The target is a bacterial DUF4258 domain-containing protein: MDKNYGNVIWTNHVLQRLTERHISQADSWATWRNPDNSRYAASRSAWVYYRTIGGKKFEVVAKKNKQGQWVILSVWCKPVFKNKSKQSKSNSFWKLILNQLFW

The starting design is an antibody Fv: VH: EVQLVQSGAEVKKPGASVKVSCEASGYIFTTYTHNWVRQATGQGPEWMGWMLLEYNLDGYAQKFQGRVTLTGDTSISTAYMELSSLRSEDTAVYYCARDYNSYYDDFDWFFDLWGRGTLVTVSS VL: DIVMTQSPSILSASVGDRVTITCRASQTVGNYLAWYQQKPAEAPKLLIYKASSLHSGVPSRFSGSGSGTEFTLTISSLQPDDFGIYYCQQSYYLPLNFGQGTKVEIK

Computed backbone of the complex, before any changes:
């Protein structure tokens, strides 16, 4: 894992999470650089970038620092389920996942 | 031995600025998020902003945006809070506080170490 | 902005009593809530983090519970050293917000 991959700063915490969760740094960077969607999370004063790559939905949180450099603060990745589950009793699971997102 | 030592009390006139210092010891200063919280007499604490020097990150509560500046000096492990355009309503005790994590996390902002506070009095 | 509302504002109790303080958030904050104790002329002291985790060195008579929008701090057997003001603080949103405080007075 490169702390400066793609000319952005990766925190030590994010790099550790990438390893622990088996998340590709290259895919995370691609999500920040060329997202499918983005939004500004005012409650965190940070940008959230979304992209689906290889059947996984990536969420990347980034903020510019005082020197105008981008810092990757958080990366999350979840599988995109093919819709086999119509009336899943796993609504609690989805609520748990949504409650872990930044807002 | 883990502590935050703040500068002494200050008396200021309206319109002036104040700069409060907070010197850290006993831990790696740059990896922790440091926060500033003020408390007027008889009031609850009021969060002002945060700083993480390792990555040059900061953020401010909207109420203080434009008046407060957070800086630090890694060579002496010291955080600074400067508040400008002072008014009588800014009379309060100003605390520096450390987040308990030795790394950035968006949600785990709980302050396990506090300075003793710096009284800033704004009066004519 | 999140509003954190504590009740009661003032609580008078005897040594040995079980004391409960509540904190309500105007929106869900998950379990990202802390409790602090503040004695006169002192900085706040962390008691509970993540709603229910006891901070190191805090007596076991302190406990926290709740999630989402409603939280409680309980002192199982009030001691003379427990007088002071208690604050809740959420960390799910910026700006961070504290409750207005609950003053605990020992009879």
């Amino acid at each position: 894992m490169d702390k400066n991959y793609g000319n952005v700063i990766w925190t030590n915490h994010v790099l550790q999470r990438l390893t622990e969760r088996h998340i590709s740094q290259a895919d995370s960077w691609a999500t920040w650089r060329n997202p499918d969607n983005s939004r500004y999370a005012a409650s965190r004063s940070a940008w959230v970038y979304y992209r689906t790559i290889g059947g996984k939905k990536f969420e990347v949180v980034a903020k510019k620092n005082k020197q105008g450099q981008w810092v990757i603060l958080s990366v999350w990745c979840k599988p995109v389920f093919k819709n086999k589950s119509k009336q899943s009793k796993s609504n609690s699971f989805w609520k748990l996942i949504l409650n872990q997102l930044f807002w | 031995e883990v502590q935050l030592v703040q500068s002494g009390a200050e008396v200021k006139k309206p319109g002036a600025s104040v700069k409060v210092s907070c010197e850290a010891s006993g831990y790696i200063f740059t990896t922790y998020t440091h926060n500033w919280v003020r408390q007027a007499t008889g009031q609850g604490p009021e969060w002002m902003g945060w700083m993480l020097l390792e990555y040059n990150l900061d953020g401010y509560a909207q109420k203080f945006q434009g008046r407060v500046t957070l800086t630090g000096d890694t060579s002496i492990s010291t955080a600074y809070m400067e508040l400008s355009s002072l008014r009588s309503e800014d009379t309060a005790v100003y605390y520096c506080a450390r987040d308990y994590n030795s790394y950035y996390d968006d949600f785990d902002w709980f302050f396990d170490l506090w300075g003793r506070g710096t009284l800033v009095t704004v009066s004519s | 902005d999140i509003v954190m509302t504590q009740s009661p504002s003032i609580l008078s109790a005897s040594v040995g009593d079980r004391v409960t303080i509540t904190c309500r958030a105007s929106q869900t904050v998950g379990n990202y809530l802390a409790w602090y104790q503040q004695k006169p002329a002192e900085a706040p002291k962390l008691l509970i983090y993540k709603a229910s985790s006891l901070h190191s060195g805090v007596p076991s008579r302190f406990s926290g519970s709740g999630s989402g929008t409603e939280f409680t701090l309980t002192i199982s057997s009030l001691q003379p050293d427990d007088f002071g003001i208690y604050y809740c603080q959420q960390s799910y949103y910026l700006p961070l917000n504290f409750g207005q405080g609950t003053k605990v007075e020992i009879k």

Every structure and binding effect here is inferred by computation, not observed. Binder residues carry HC or LC for heavy or light chain, numbered sequentially along each; unprefixed residues are the target's.

CDR-H2 lies against Ile9 to Asn12 and Lys63 to Lys66. CDR-H3 reaches His13, Leu73 and Arg44, while CDR-L3 meets the Ser43–Arg44 loop and Trp103. Each trial modifies the incumbent, the best design so far.

Do glycine in place of HC Tyr55, tyrosine in place of HC Asp106 and methionine in place of LC Tyr92 leave affinity intact? HC Tyr55 packs against Ile9, Thr11 and Val71 and hydrogen-bonds to Asn12 and Asn65; the other two bond to Arg44 through their backbones. No, predicted affinity drops. The binder shifts, HC Tyr106 finds Thr11, His13 and Leu73, and LC Met92 meets Trp103. Glycine keeps only the backbone bond to Asn65, so the missing ring is a plausible cause.

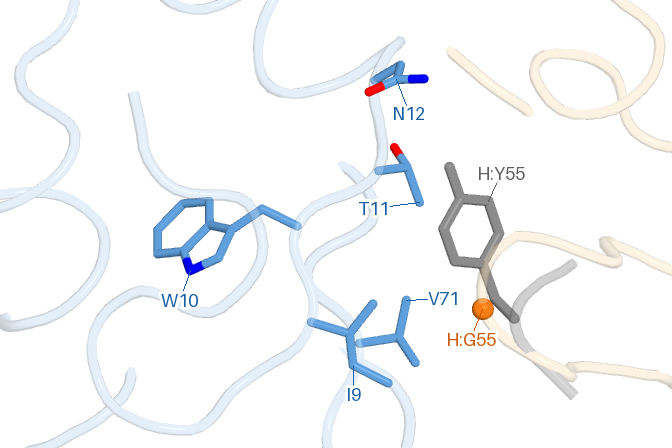
Glycine in place of HC Tyr55 near Ile9, Thr11 and Val71, with old side chains gray, new ones orange and target residues blue. These views use one predicted model apiece and draw its polar contacts as dashes; the text follows the consensus of the predictions, so the two can differ.

Would proline in place of HC Tyr55, aspartate in place of LC Ser91 and phenylalanine in place of LC Leu94 hurt the grip? Besides the tyrosine's contacts, this involves LC Ser91, which grazes Arg44, and LC Leu94, which packs on Arg44 and bonds backbone to backbone with Ser43. Yes, predicted binding weakens greatly. No reliable pose emerges to explain why, though proline has neither an aromatic ring nor a backbone NH.

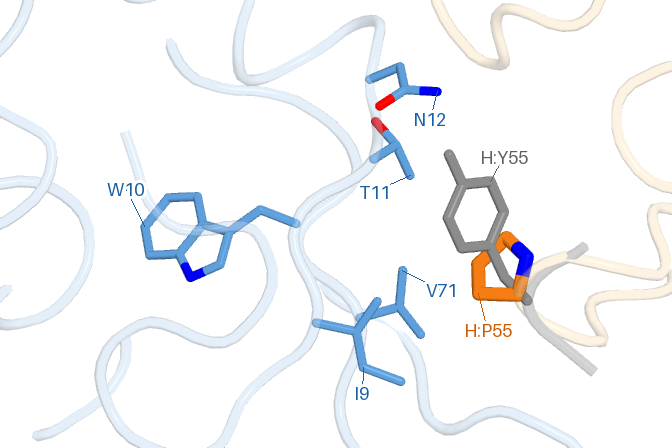
Proline in place of HC Tyr55, with Ile9, Thr11, Asn12 and Val71.

Does the binder hold on as well with asparagine in place of HC Trp50, glutamate in place of HC Tyr104, isoleucine in place of HC Asp106 and aspartate in place of LC Ser91? The old residues touch Lys63, Leu73, Arg44 and, faintly, Arg44 again. No, the modelled hold is far weaker. The pose moves, HC Ile106 lands on Glu59 and Val61, and LC Asp91 forms a salt bridge with Arg44. That apparently cannot offset losing the packing of two aromatic rings.

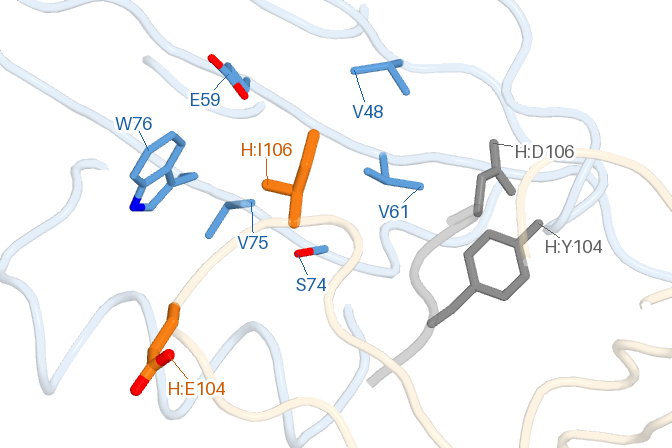
Isoleucine in place of HC Asp106 and glutamate in place of HC Tyr104 near Glu59, Val61 and Trp76, with the old binder laid onto the new pose.

Is affinity preserved with phenylalanine in place of LC Tyr92 and tyrosine in place of LC Leu94, which contact Arg44 and, in the leucine's case, Ser43? No, computed affinity falls steeply. LC Phe92 packs on the target's Leu96 and Asn99, and LC Tyr94 on Ser43 and Arg44, but both backbone hydrogen bonds disappear. A bulky ring at LC 94 may prevent the loops from closing together.

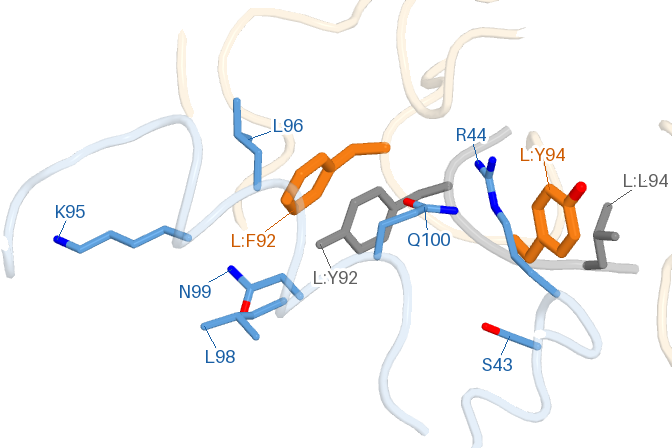
Phenylalanine in place of LC Tyr92 and tyrosine in place of LC Leu94, with Ser43, Arg44 and Asn99.

Would the grip suffer with aspartate in place of HC Asn56, glycine in place of HC Phe107, tyrosine in place of HC Phe110 and alanine in place of HC Asp112? The first touches Asn65 and Lys66, the second Arg44, and the others nothing consistently. Yes, binding is predicted to weaken. HC Asp56 adds a hydrogen bond to Gln67, but HC Gly107 loses contact and the pose shifts. Glycine may leave CDR-H3 too flexible.

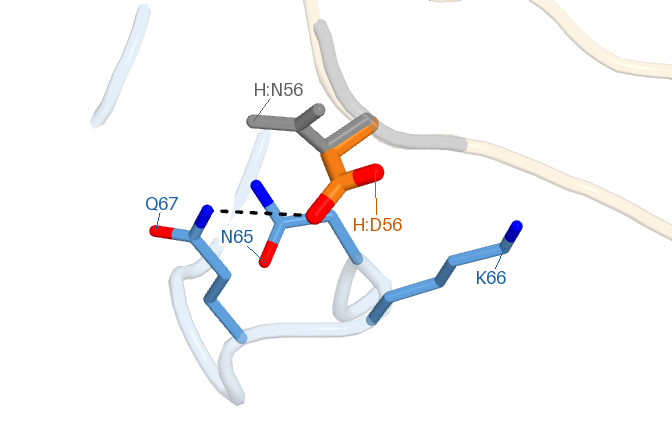
Aspartate in place of HC Asn56, with Asn65, Lys66 and Gln67.

Is the hold as good with asparagine in place of HC Tyr103, which rests on His13, and tryptophan in place of LC Ser91, which grazes Arg44? No, it is predicted to be much poorer. The newcomers merely brush Asn12 and Gln100, respectively, while HC Tyr104 leaves Leu73 and LC Leu94 loses its bond to Ser43. Tryptophan may be too large here.

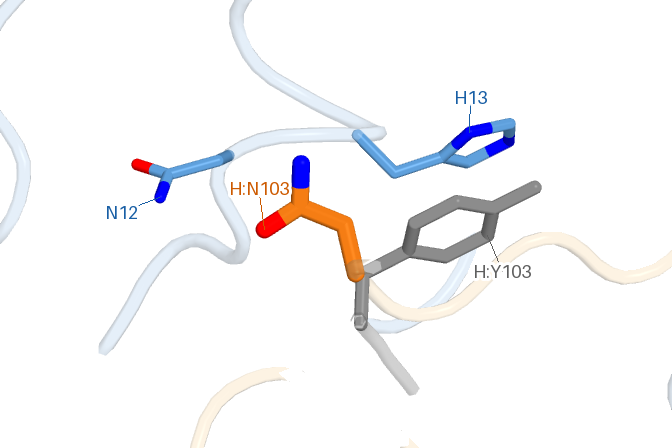
Asparagine in place of HC Tyr103, with Asn12 and His13.

Do serine in place of LC Tyr93 and glutamate in place of LC Leu94 leave affinity intact? The tyrosine packs on Ser43 and Trp103; the leucine holds Ser43 and Arg44. Predicted affinity actually increases, making this the incumbent. LC Ser93 only skims Ser43, but LC Glu94 keeps the backbone bond, packs on Ser43 and Arg44 and hydrogen-bonds to Ser45. A flexible, polar side chain seems to suit this polar stretch.

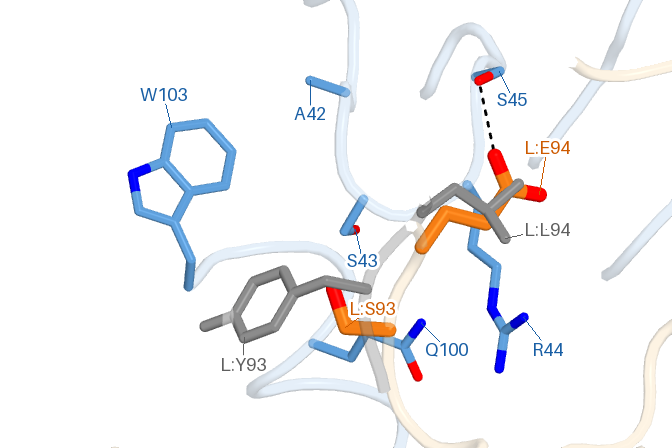
Glutamate in place of LC Leu94 and serine in place of LC Tyr93, with Ser43, Arg44, Ser45 and Trp103.

Would serine in place of HC Glu54, threonine in place of HC Tyr103, glutamine in place of HC Phe107 and tryptophan in place of LC Val29 hurt the grip? The first brushes Asn12, the second packs on His13, the third now on Arg44 and Gln100, and the fourth has no lasting contact. No, modelled binding holds about steady, and the incumbent stays. Of the four, only HC Thr103 touches the target, still at His13, suggesting that this contact needs no ring.

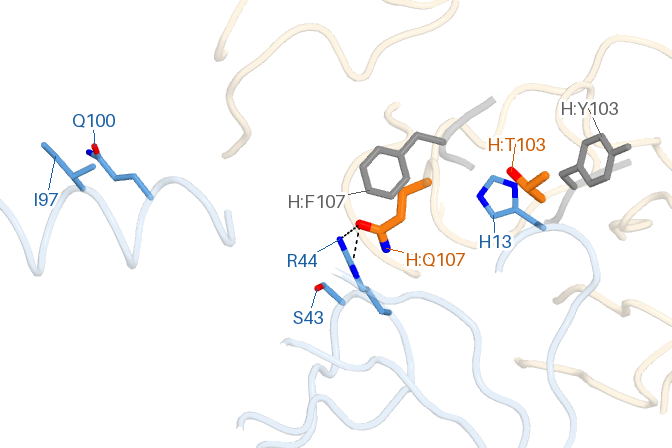
Glutamine in place of HC Phe107 and threonine in place of HC Tyr103, with His13, Arg44 and Gln100.

Does the binder hold as well with arginine in place of HC Phe107, glutamate in place of HC Asp108 and phenylalanine in place of LC Leu96? Only the first of these old residues contacts the target, at Arg44 and Gln100. Yes, and the predicted hold is even better, so all three carry forward. HC Trp50 regains packing on Lys63, but HC Arg107 sits near the like-charged Arg44 and the other two make no steady contact. The contacts hardly explain this gain.

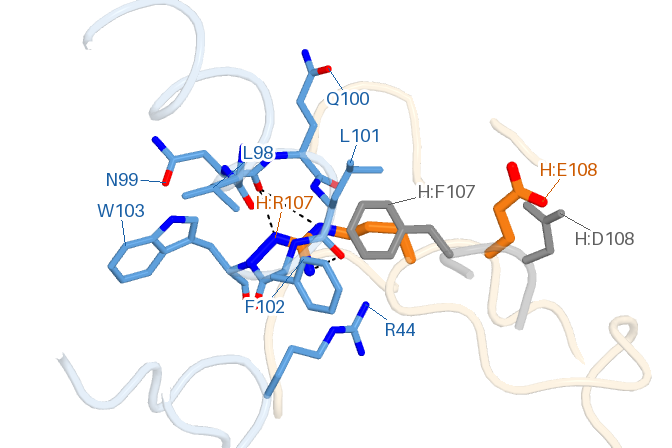
Arginine in place of HC Phe107 and glutamate in place of HC Asp108, with Arg44, Gln100 and Phe102.

Does affinity survive leucine in place of HC Asp106, now just grazing Arg44, and phenylalanine in place of HC Trp109, which has no stable contact? Yes, computed affinity is about the same, and neither replacement is kept. The leucine only brushes Arg44 and Leu73, probably too lightly to matter, and HC Trp50 slips off Lys63.

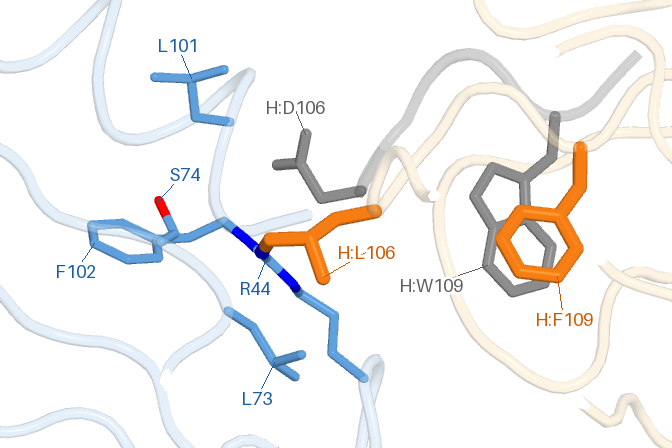
Leucine in place of HC Asp106 and phenylalanine in place of HC Trp109, with Arg44 and Leu73.

Would histidine in place of HC Tyr55, serine in place of LC Tyr92, threonine in place of LC Ser93 and tyrosine in place of LC Phe96 harm binding? HC Tyr55 retains its original contacts, LC Ser93 packs on Ser43, and the others lack steady partners. Yes, predicted binding is far weaker, with no trustworthy pose. Every replacement of HC Tyr55 has accompanied a loss, suggesting its full ring and hydroxyl matter, though it never changes alone.

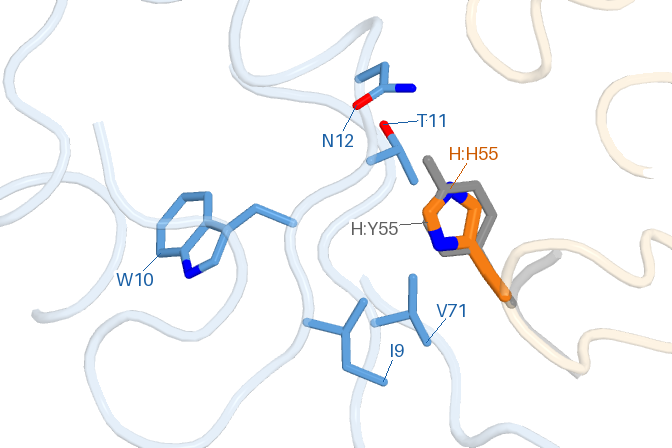
Histidine in place of HC Tyr55, with Ile9, Thr11, Asn12 and Val71.

Is the hold maintained with glutamate in place of HC Asp58, which touches Lys63 and Lys66, and phenylalanine in place of LC Tyr92, currently without a partner? Yes, the modelled hold is about equal, and the incumbent remains. HC Glu58 forms a salt bridge with Lys66 and LC Phe92 packs on Trp103. This tolerance points to LC Tyr94 as the likelier problem when it accompanied the same phenylalanine earlier.

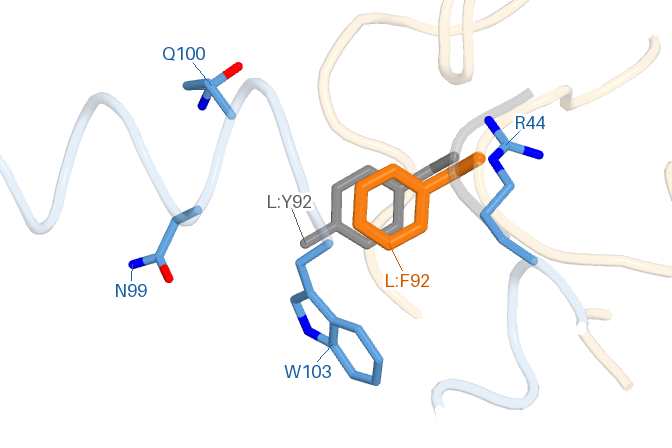
Phenylalanine in place of LC Tyr92, with Arg44 and Trp103.

Do asparagine in place of HC Leu52, glutamine in place of HC Glu54, asparagine in place of HC Asp99 and leucine in place of HC Asp106 leave affinity intact? HC Glu54 grazes Asn12 and HC Asp106 grazes Arg44; the others make no steady contact. Predicted affinity in fact rises, giving a new incumbent. HC Leu106 packs on Arg44 and Val61 and bonds to Arg44 through its backbone. HC Asp105 gains a bond to His13, and HC Arg107 escapes the repulsion from Arg44. Since this leucine brought no gain earlier, its companions may help seat the loop.

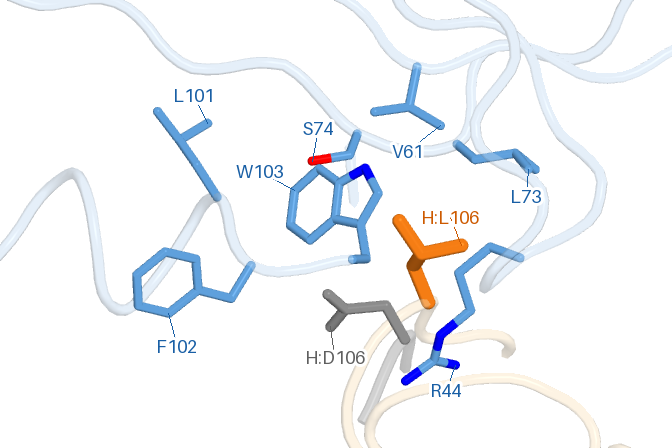
Leucine in place of HC Asp106, with Arg44, Val61 and Leu73.

Would phenylalanine in place of both HC Tyr103 and HC Arg107, which pack on His13 and Gln100 respectively, hurt the grip? No, binding is expected to hold roughly steady, so the incumbent stands. HC Phe103 still meets His13, making the hydroxyl look dispensable. HC Phe107 packs on Leu101 and Phe102 and bonds through its backbone to Arg44, apparently an even trade.

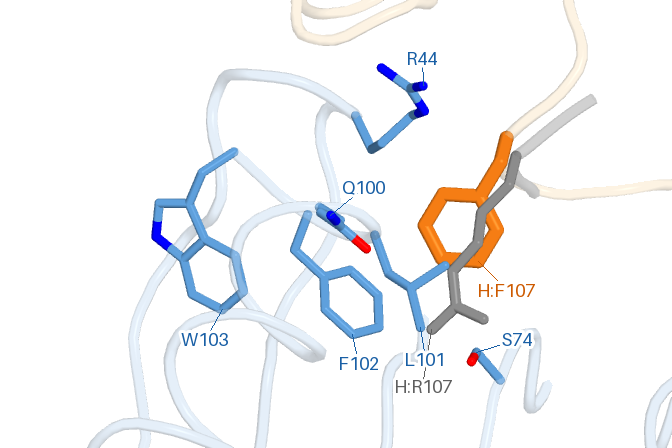
Phenylalanine in place of HC Arg107, with Arg44, Gln100, Leu101 and Phe102.

Does the binder hold as well with histidine in place of HC Arg107, glutamate in place of LC Ser91, aspartate in place of LC Tyr92 and serine in place of LC Glu94? In the incumbent these contact, in order, Gln100, Arg44, the Phe102–Trp103 pair, and Ser43 through Ser45. No, it is predicted to hold less well. HC His107 hydrogen-bonds to Arg44 and LC Asp92 forms a salt bridge with it, but the aromatic packing and the Ser45 bond vanish. HC Leu106 also loses its bond to Arg44, and LC Phe96 its packing there. Charge pairing seems a poor substitute for that fit.

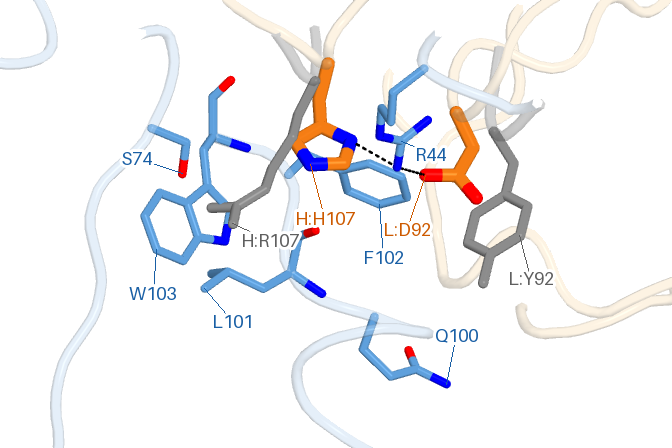
Histidine in place of HC Arg107 and aspartate in place of LC Tyr92, with Arg44, Phe102 and Trp103.

Is affinity intact with serine in place of HC Arg107, which packs on Gln100, and leucine in place of LC Ser93, which packs on Ser43? No, computed affinity declines. The serine scarcely reaches Gln100, while the leucine finds only Ser43. Lost reach, or greasy bulk beside a polar loop, could be responsible.

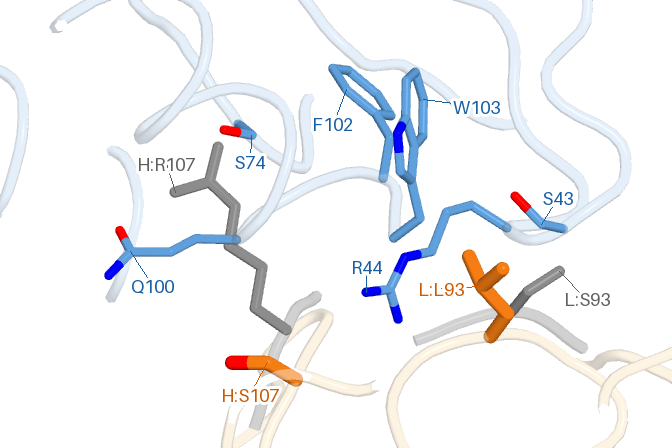
Serine in place of HC Arg107 and leucine in place of LC Ser93, with Ser43, Arg44 and Gln100.

Would leucine in place of HC Asp58, phenylalanine in place of HC Tyr104, histidine in place of LC Tyr32 and leucine in place of LC Ser93 hurt the grip? The aspartate bonds to Lys63 and pairs with Lys66, HC Tyr104 packs on Leu73, LC Tyr32 has no steady contact, and the serine meets Ser43. Yes, predicted binding weakens. Packing persists, but the salt bridge and Lys63 bond go, as do the bonds from HC Leu70 to Lys66 and HC Asp105 to His13. Lys66 probably prefers an acidic partner.

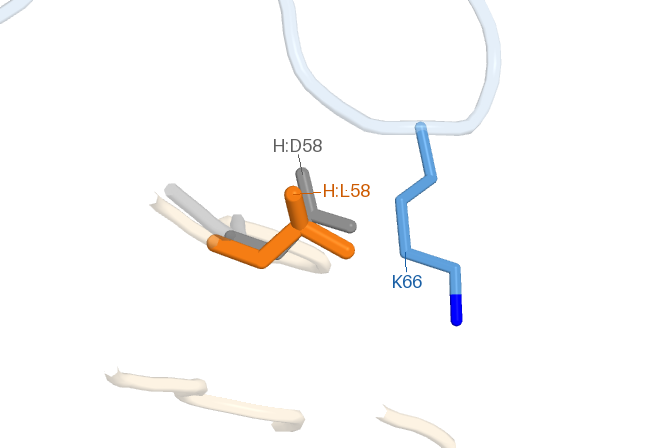
Leucine in place of HC Asp58, with Lys66.

The best design is the incumbent from the thirteenth trial: VH: EVQLVQSGAEVKKPGASVKVSCEASGYIFTTYTHNWVRQATGQGPEWMGWMNLQYNLDGYAQKFQGRVTLTGDTSISTAYMELSSLRSEDTAVYYCARNYNSYYDLREWFFDLWGRGTLVTVSS VL: DIVMTQSPSILSASVGDRVTITCRASQTVGNYLAWYQQKPAEAPKLLIYKASSLHSGVPSRFSGSGSGTEFTLTISSLQPDDFGIYYCQQSYSEPFNFGQGTKVEIK

It carries HC Asn52, Gln54, Asn99, Leu106, Arg107 and Glu108, plus LC Ser93, Glu94 and Phe96. It is predicted to bind far better than the start, with a confidently modelled interface.

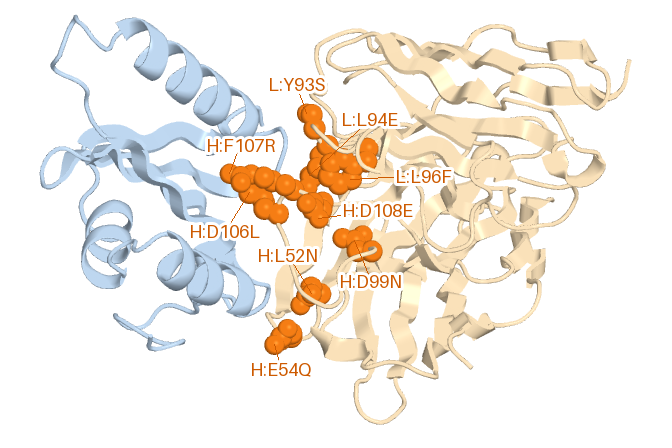
The final complex, with the target pale blue, the binder pale orange and side chains that differ from the start as orange spheres.

Although every trial bundles replacements, the predictions favor a recognizable pattern. In CDR-H2, they favor tyrosine at HC 55 against Ile9, Thr11 and Asn12, HC Asn56 and HC Leu57 along Lys63 to Lys66, and an acid at HC 58 for Lys66. In CDR-H3, His13 accepts tyrosine, phenylalanine or threonine at HC 103, HC Tyr104 covers Leu73, HC Leu106 can bridge Arg44 and Val61, and HC 107 does well with arginine or phenylalanine. In CDR-L3, they favor serines at LC 91 and LC 93, an aromatic ring at LC 92 for Phe102 and Trp103, and glutamate at LC 94 for Ser43 through Ser45.

They argue against replacing HC Tyr55, putting rings at LC 94, bulk or acid at LC 91 or leucine at LC 93, shrinking HC 107 to glycine or serine, and sacrificing packing and backbone hydrogen bonds for a salt bridge to Arg44.